# A Helix and a Strand on the Surface of a Rieske Protein

The target is a Rieske (2Fe-2S) protein from a Bdellovibrionales bacterium.

Target sequence: MPNFVKVAELDELNENAGLMVELEGEQVAIFLVDGKPLAVQDKCPHRGAPLSEGQRTGTVVRCPWHAAKFDLVTGKVLNPPARRDLHCYKAETRADGVYLSLERDATSNESSS

Starting binder, a 69-residue minibinder: QRISREEAYDRVFEIIERFREERGLRGVLVLRVTHPDPDRPILRARFRFIDGDRIVDRYLEIEYDRDDQ

This is the structural model for those sequences.
Amino acid sequence: MPNFVKVAELDELNENAGLMVELEGEQVAIFLVDGKPLAVQDKCPHRGAPLSEGQRTGTVVRCPWHAAKFDLVTGKVLNPPARRDLHCYKAETRADGVYLSLERDATSNESSS
Amino acid sequence: QRISREEAYDRVFEIIERFREERGLRGVLVLRVTHPDPDRPILRARFRFIDGDRIVDRYLEIEYDRDDQ
Repeated sequence: MPNFVKVAELDELNENAGLMVELEGEQVAIFLVDGKPLAVQDKCPHRGAPLSEGQRTGTVVRCPWHAAKFDLVTGKVLNPPARRDLHCYKAETRADGVYLSLERDATSNESSS
Repeated sequence: QRISREEAYDRVFEIIERFREERGLRGVLVLRVTHPDPDRPILRARFRFIDGDRIVDRYLEIEYDRDDQ
């Protein structure tokens, strides 16, 4: 079973801005999209920009430094200058907070790894 | 101090990491960065460490050069 850890209060996550959490050395950006938490690596694979600070439109986030875009559902890179997909994590909201799992399921980003 | 926006983000993480090390904190870090005034080049970073029953909540602001000069 995935090991979920509470990383935030429900009121800390909103539709307007991302939240960065660091759990066990992993920096993770969490976004709320249509009421669902979507979690991806925070460091843009281009130069390490904080994706949690990026502009979000629907399920797409734009890196704040060099405008690479990523699909938050799949983790897929959508344009240069970034050239690698994001690692995705499982996140869920529960009655008492936001929970994150660092355990990686092969199906979380829909890649055929 | 005159630093770029990118350097200001790096400086935020450097300050937070130093804070963690000095206090021996090992739990979850939660970070939210905002720009409190869109017309001023200031980052506001609110950070929190959650390590079991230990909760530390702080913030800092860093002024940067608006065009990375």

Structures and outcomes alike are computed, not measured: every effect reported here rests on how a structure prediction model scores the interface.

## Where helix and strand meet the target

The first step combines two changes, Arg23Asn on the binder's first helix and Arg32Val on its first strand. Once both are in the sequence, predicted affinity is lower than that of the reference, here the starting design. Arg23 has no steady contact with the target, and neither does Asn23. Arg32 hydrogen-bonds through its side chain to the backbone of the target's Glu12 and Gly18 and lies against Leu19; Val32 keeps Leu19 and adds Ala8, without those hydrogen bonds. The binder also shifts, and its Arg20 loses a salt bridge with the target's Glu22. That lost charge pairing may contribute, but the two changes cannot be separated. The starting design remains the reference.

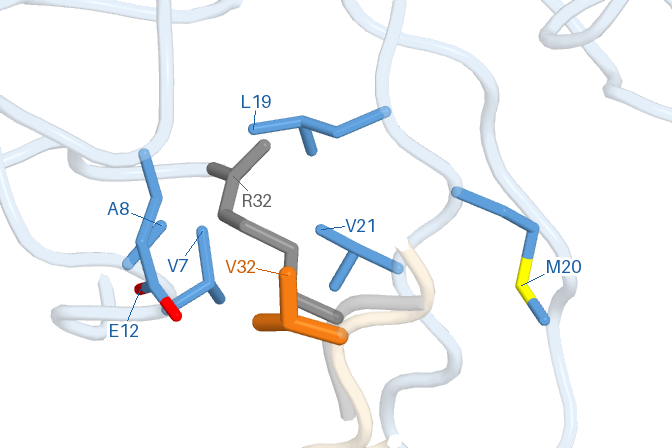
Arg32Val in close-up, with the old side chain gray, the new one orange and the target's Val7, Ala8, Glu12, Leu19, Met20 and Val21 blue; the old binder is laid onto the new pose. Here and below, any dashes link polar atoms that lie close in one sampled model; the text follows the consensus of the predictions, so the two can differ.

The next step is a single change on the helix, Arg20Asn. In this binder, it is predicted to reduce binding, and by a large margin. Arg20 forms a salt bridge with the target's Glu22. With Asn20 the model does not settle on a reliable arrangement, so no new contacts can be read. The likely reason is charge: Asn is neutral and cannot replace the ionic partner that Glu22 loses. The starting design is still the reference.

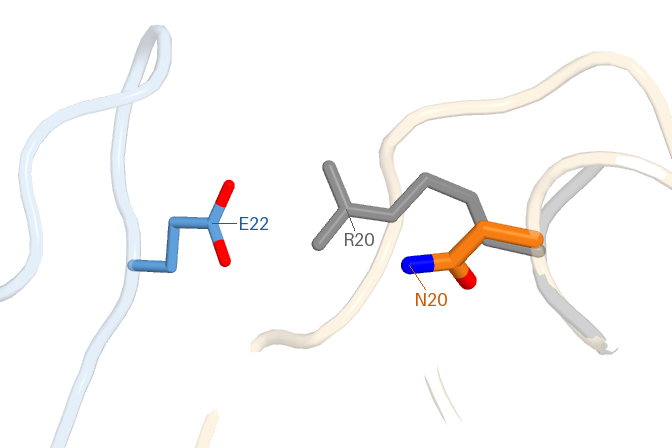
Arg20Asn beside the target's Glu22, with the variant laid onto the earlier design's pose.

## The strand beside Glu22

Two changes come together in this step: Asp10Glu on the helix and Leu29Ile on the first strand. Computed for the pair: weaker binding to the target than the reference shows. Asp10 only grazes the target's Trp65, whereas Leu29 is well engaged, sharing a backbone-to-backbone hydrogen bond with Glu22 and resting its side chain against the same residue. The model gives no dependable placement for the variant, so the contacts do not explain the loss or divide it between the two changes. The reference does not move.

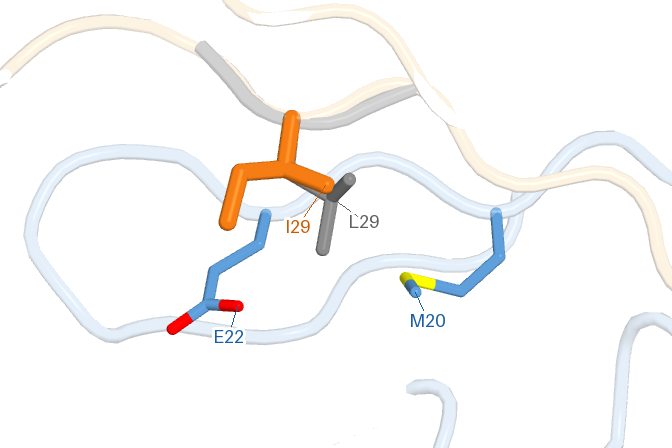
Leu29Ile in close-up, with the target's Met20 and Glu22.

At the same strand position, the change is now Leu29Asn, alone. The variant is annotated as affinity-lowering, again a prediction. Leu29 offers Glu22 a nonpolar side chain as well as its backbone hydrogen bond. How Asn29 sits is uncertain, because the predicted arrangement is not reliable. A plausible reason is polarity, since Asn is a poor substitute for a greasy side chain. The starting design stays in place as the reference.

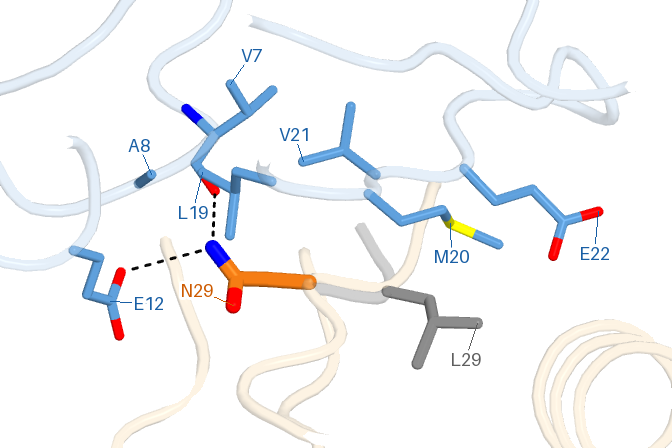
Leu29Asn in close-up, with the target's Val7, Ala8, Glu12, Leu19, Met20, Val21 and Glu22.

## From Trp65 to Leu19

This step joins Glu6Leu on the helix to Arg32Met on the first strand. The double variant vs. the reference: weaker, by prediction. Glu6 lies against the target's Trp65, and Leu6 reaches both Trp65 and Pro50. Arg32 gives up its hydrogen bonds to the backbone of Glu12 and Gly18, while Met32 touches Glu12 and Leu19. The binder shifts as well: its Arg5 gains a salt bridge with the target's Glu53, but Arg20 loses the one with Glu22, and Tyr9 leaves Trp65. The lost Arg20 pairing may again weigh on the result, though neither change can be blamed alone. The reference is unchanged.

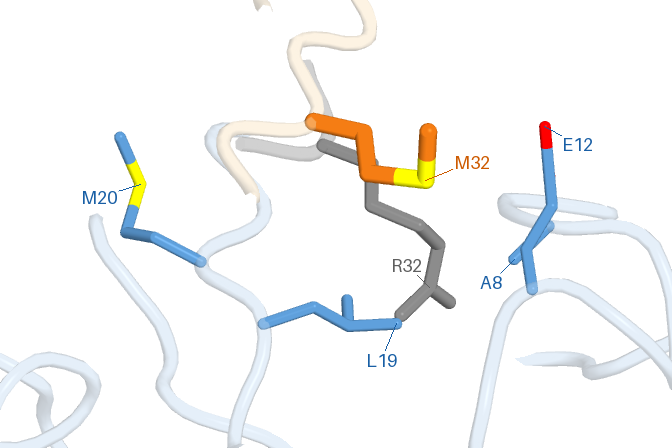
Arg32Met in close-up, with the target's Ala8, Glu12, Leu19 and Met20; the old binder is laid onto the new pose.

## The helix face and the core of the strand

Here Phe13Leu on the helix is combined with Val28Ile at the start of the first strand. Once the two are in the sequence, predicted affinity is higher. Phe13 rests against the target's Met20, and Leu13 has no steady contact there. Val28 touches Val7, while Ile28 touches both Val7 and Leu23. The larger nonpolar side chain of Ile may account for some of the gain, but nothing here isolates it from the change at position 13. The reference now carries Leu13 and Ile28.

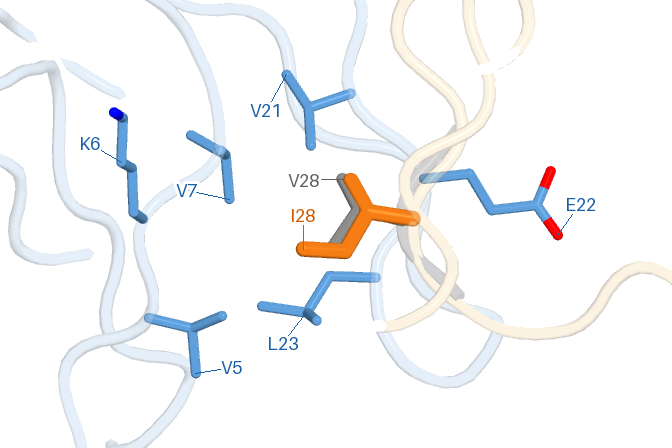
Val28Ile in close-up, with the target's Val5, Lys6, Val7, Val21, Glu22 and Leu23.

Two residues further along the strand, the change is Val30Pro. In this binder, it is predicted to reduce binding greatly. Val30 lies against the target's Leu19 and Val21. With Pro30 the model finds no trustworthy arrangement, and its contacts remain unknown. Proline lacks the backbone hydrogen that strands use for hydrogen bonding, so it probably disturbs the strand itself. The design with Leu13 and Ile28 remains the reference.

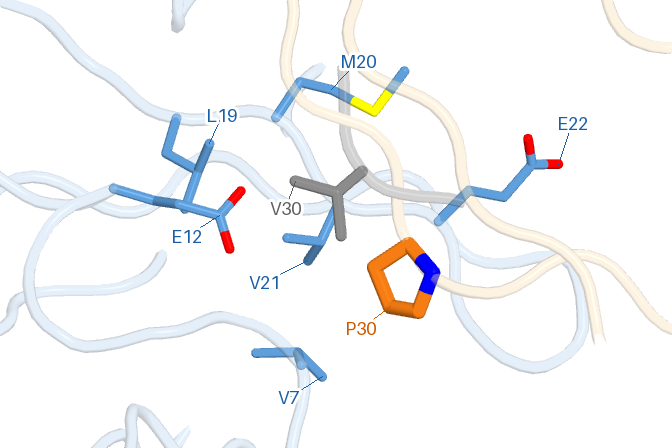
Val30Pro in close-up, with the target's Val7, Glu12, Leu19, Met20, Val21 and Glu22.

Near the end of the same strand, His35Tyr is tested alone. Computed for this change: essentially unaltered binding to the target. His35 hydrogen-bonds to the target's Glu53, and Tyr35 does the same. Both side chains are aromatic and can hydrogen-bond, which probably makes them interchangeable here. The variant is not carried forward.

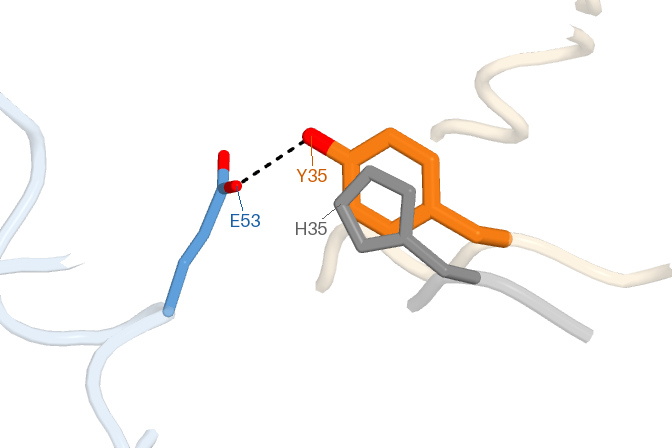
His35Tyr in close-up, with the target's Glu53.

The next change, Leu31Met, falls in the middle of the strand. The variant is annotated as affinity-preserving, with a predicted effect close to nil. Leu31 pairs backbone to backbone with the target's Met20 and lays its side chain against it, and Met31 keeps both contacts. The two side chains are nonpolar and similar in size, a likely reason for the even result. The reference keeps Leu31.

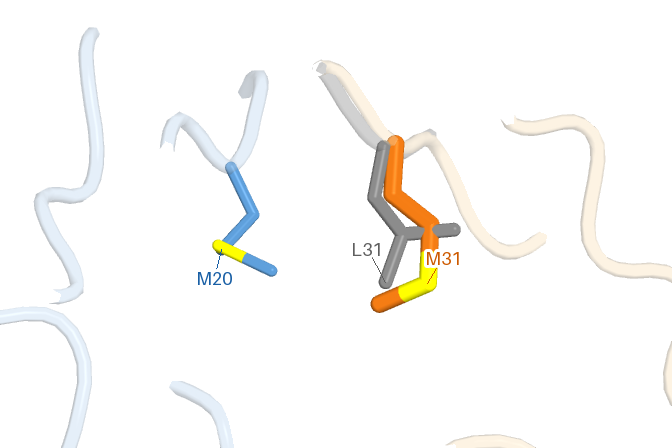
Leu31Met in close-up, with the target's Met20.

## Glu22 and Glu12

Leu29Ile returns, this time without a partner. The variant vs. the reference: weaker, by prediction. Ile29 keeps the backbone hydrogen bond to the target's Glu22 and still rests against it, just as Leu29 does. The listed contacts therefore do not explain the loss. Ile branches closer to the backbone than Leu, and that difference in shape may matter. The result makes Leu29Ile a plausible contributor to the earlier loss alongside Asp10Glu, whose own effect remains unknown. The reference keeps Leu29.

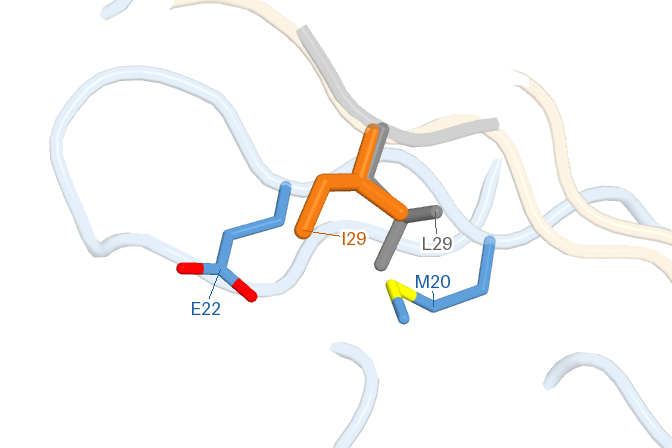
Leu29Ile as a single change, with the target's Met20 and Glu22.

On the second strand, the change is Arg48Gln. Once it is in the sequence, predicted affinity is lower. Arg48 forms a salt bridge with the target's Glu12, and Gln48 makes only faint contact with that residue. The probable reason is the lost positive charge: Gln is polar but neutral, so it cannot form an ionic pair with Glu12. Arg48 stays in the reference.

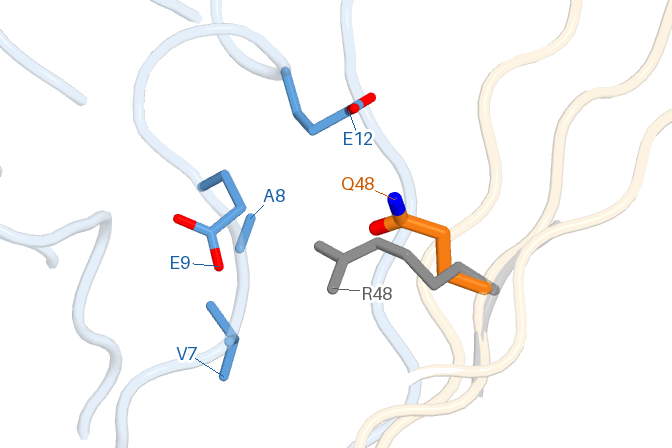
Arg48Gln in close-up, with the target's Val7, Ala8, Glu9 and Glu12.

## Beyond the contact surface, and back to it

Glu63Pro lies on the third strand, away from the target. In this binder, it is predicted to boost binding. Neither Glu63 nor Pro63 makes a steady contact with the target, so the contacts do not explain the gain, and any influence must be indirect. The reference now carries Pro63 together with Leu13 and Ile28.

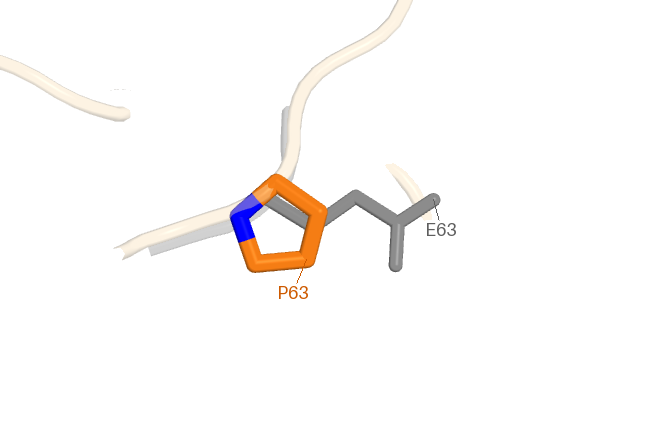
Glu63Pro in close-up, with no target residue near enough to be drawn.

Position 29 is changed once more, now by Leu29Val. Computed for this variant: weaker binding to the target. Val29 keeps the backbone hydrogen bond to the target's Glu22 but loses the side-chain contact, while the neighboring Ile28 gains a contact with Val5. Val is shorter than Leu, and the lost contact may contribute. It cannot be the whole story for this position, since Ile29 keeps that contact and is also predicted to be weaker. Leu29 remains in the reference.

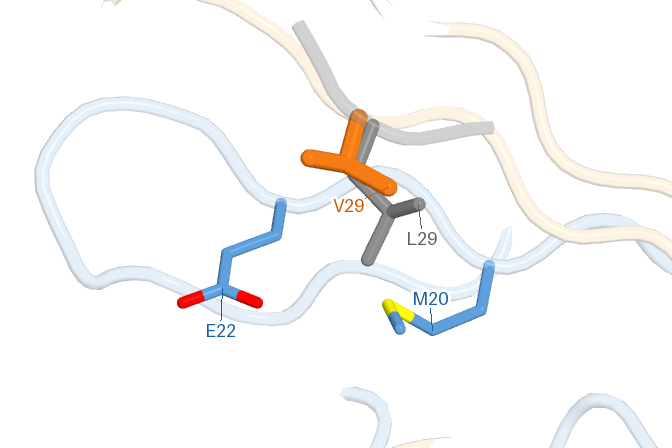
Leu29Val in close-up, with the target's Met20 and Glu22.

Back on the helix, the change is Leu13Met. The variant is annotated as affinity-enhancing, as a prediction. Leu13 has no steady contact with the target, whereas Met13 lightly meets Met20 and Gln27. Met is longer than Leu and still nonpolar, so its added reach may help, although the new contacts are slight. The reference now carries Met13, Ile28 and Pro63.

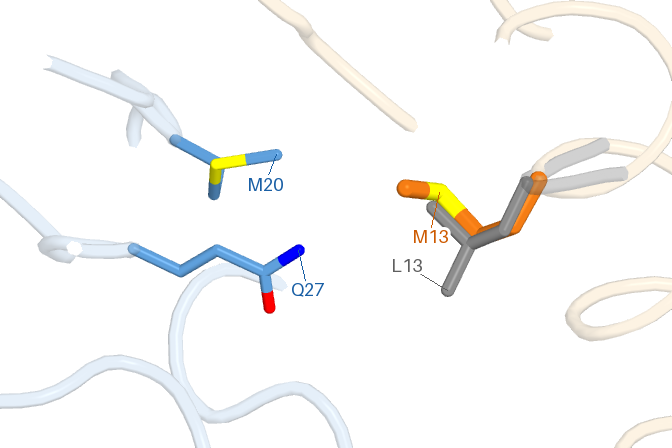
Leu13Met in close-up, with the target's Met20 and Gln27.

## Glu53 and the loop after the strand

This step pairs His35Tyr with Pro38Glu, the latter in the loop that follows the first strand. The double variant vs. the reference: weaker, by prediction. Tyr35 keeps the hydrogen bond to the target's Glu53 and also rests against it, and the binder's Tyr9 gains a contact with Glu53 too. Neither Pro38 nor Glu38 has a steady target contact, so the contacts do not explain the loss. Because His35Tyr alone is predicted to be neutral in an earlier reference, suspicion falls on Pro38Glu, without proof. The reference is kept.

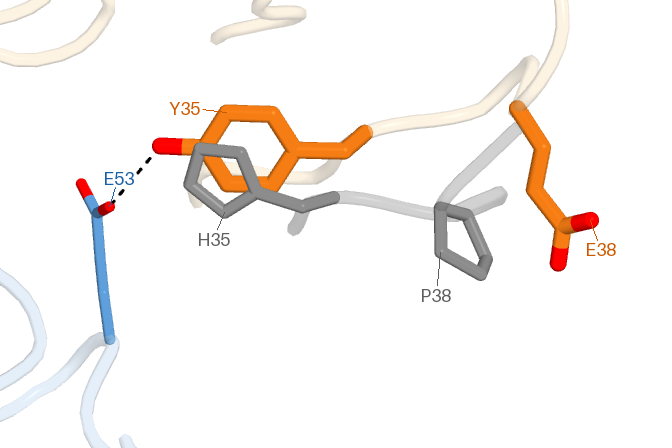
His35Tyr and Pro38Glu in close-up, with the target's Glu53.

## Leu19 and the outer strands

Arg32Leu now stands alone on the first strand. Once it is in the sequence, predicted affinity is about unchanged. Leu32 keeps the contact with the target's Leu19 but gives up Arg32's hydrogen bonds to the backbone of Glu12 and Gly18. Elsewhere, the binder's Met13 settles more firmly against Met20, its Tyr9 trades Trp65 for Glu53, and its Glu17 comes close to the target's Glu22, a meeting of like charges. The gained nonpolar contact may offset what is lost. The reference keeps Arg32.

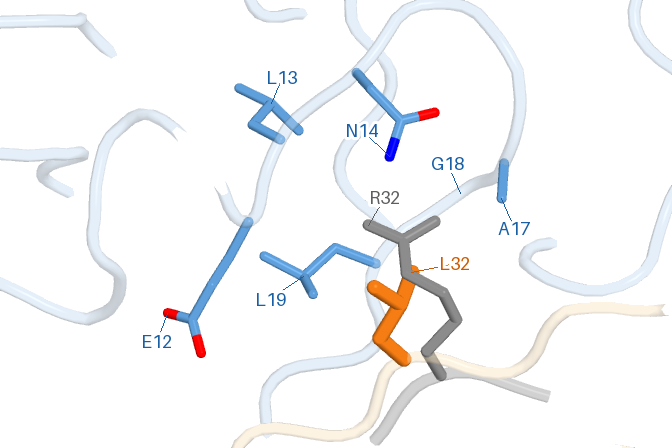
Arg32Leu in close-up, with the target's Glu12, Leu13, Asn14, Ala17, Gly18 and Leu19.

Leu29Asn is tried again, now in the improved reference. In this binder, it is predicted to reduce binding by a large margin, a heavier loss than in the starting design. Leu29 pairs with the target's Glu22 through its backbone and touches it with its side chain; for Asn29 the model again offers no reliable placement. The polarity of Asn remains the likeliest objection. The reference stands.

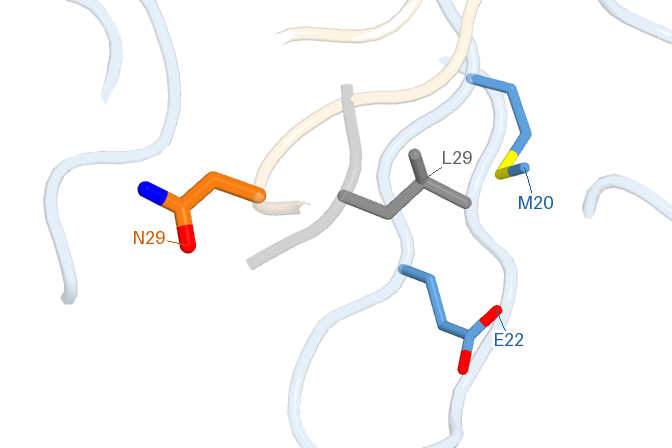
Leu29Asn in the later reference, with the target's Met20 and Glu22; the variant is laid onto the earlier design's pose.

Two changes on the outer strands come next, Arg44Val on the second and Ile55Val on the third. Computed for the pair: nearly unaltered binding to the target. None of the four side chains, old or new, has a steady contact with the target, which fits the small effect. Neither change is carried forward.

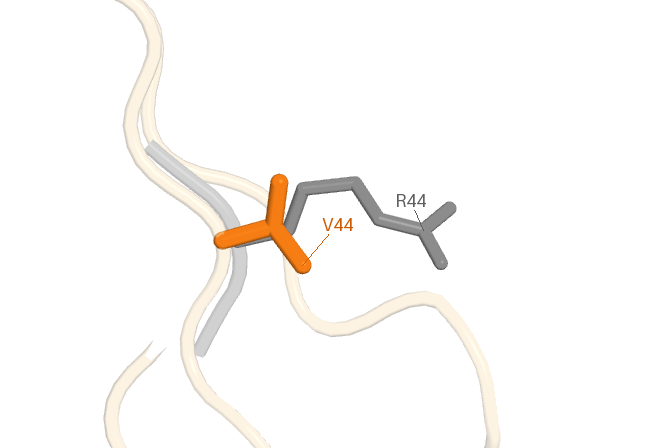
Arg44Val in close-up, with no target residue near enough to be drawn.

Arg32Leu and His35Tyr are now combined. The double variant is annotated as affinity-preserving, again by prediction. Leu32 retains the target's Leu19 without the hydrogen bonds of Arg32, and Tyr35 both hydrogen-bonds to Glu53 and rests against it. Met13 again lies against Met20, and the binder's Glu17 again nears Glu22. Each change is also close to neutral alone, so the pair behaves as its parts suggest. The reference keeps Arg32 and His35.

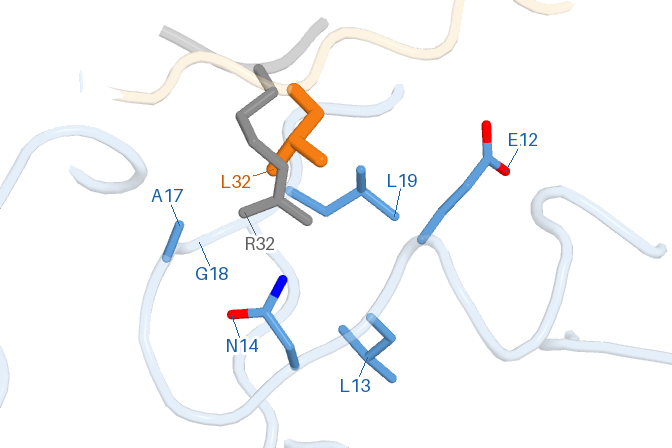
Arg32Leu from the double variant, with the target's Glu12, Leu13, Asn14, Ala17, Gly18 and Leu19.

## The overall best design

The best design is the reference with Phe13Met, Val28Ile and Glu63Pro relative to the start. Its predicted binding is far stronger than the starting design's, and its interface is modelled with confidence.

Final binder: QRISREEAYDRVMEIIERFREERGLRGILVLRVTHPDPDRPILRARFRFIDGDRIVDRYLEIPYDRDDQ

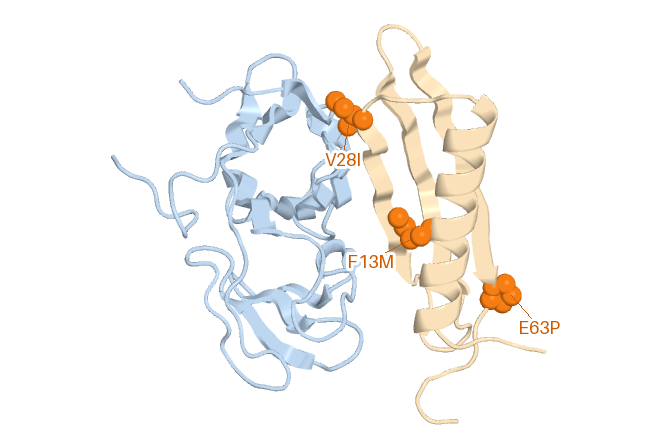
The whole final complex, with the target pale blue, the binder pale orange, and the side chains at positions 13, 28 and 63 as orange spheres.

## What this target wants from a binder

The predictions favor a binder that matches acidic residues with positive charge and lays a mostly nonpolar strand alongside the target. Arg20 facing Glu22 and Arg48 facing Glu12 are the clearest charged positions. Neutral Asn at 20 or Gln at 48 is best avoided, and the loss at 20 is the larger.

Along the first strand, position 29 is the most exacting: Leu is favored over Ile, Val and Asn, although contacts alone do not show why Ile falls short. Position 31 accepts Leu or Met against Met20. Position 30 suits Val, and Pro there is predicted to be very costly. Ile at 28 adds a contact with Leu23, but its benefit is known only together with a change at 13. On the helix, Met at 13 is favored over Leu.

Other positions are more forgiving. Position 32 takes Arg or Leu about equally; Val and Met there appear only in weaker double variants, so their own effects are unsettled. Position 35 takes His or Tyr, both of which hydrogen-bond to Glu53. Glu at 38 is a doubtful choice, though it was tested only alongside Tyr35. Glu6 and Tyr9, which rest against Trp65 in the final model, have not been tested individually.

Residues away from the target need separate thought. Pro63 is predicted to help without touching the target, while Val at 44 and 55 together changes little. Contacts are a useful guide to this surface, but not a complete one.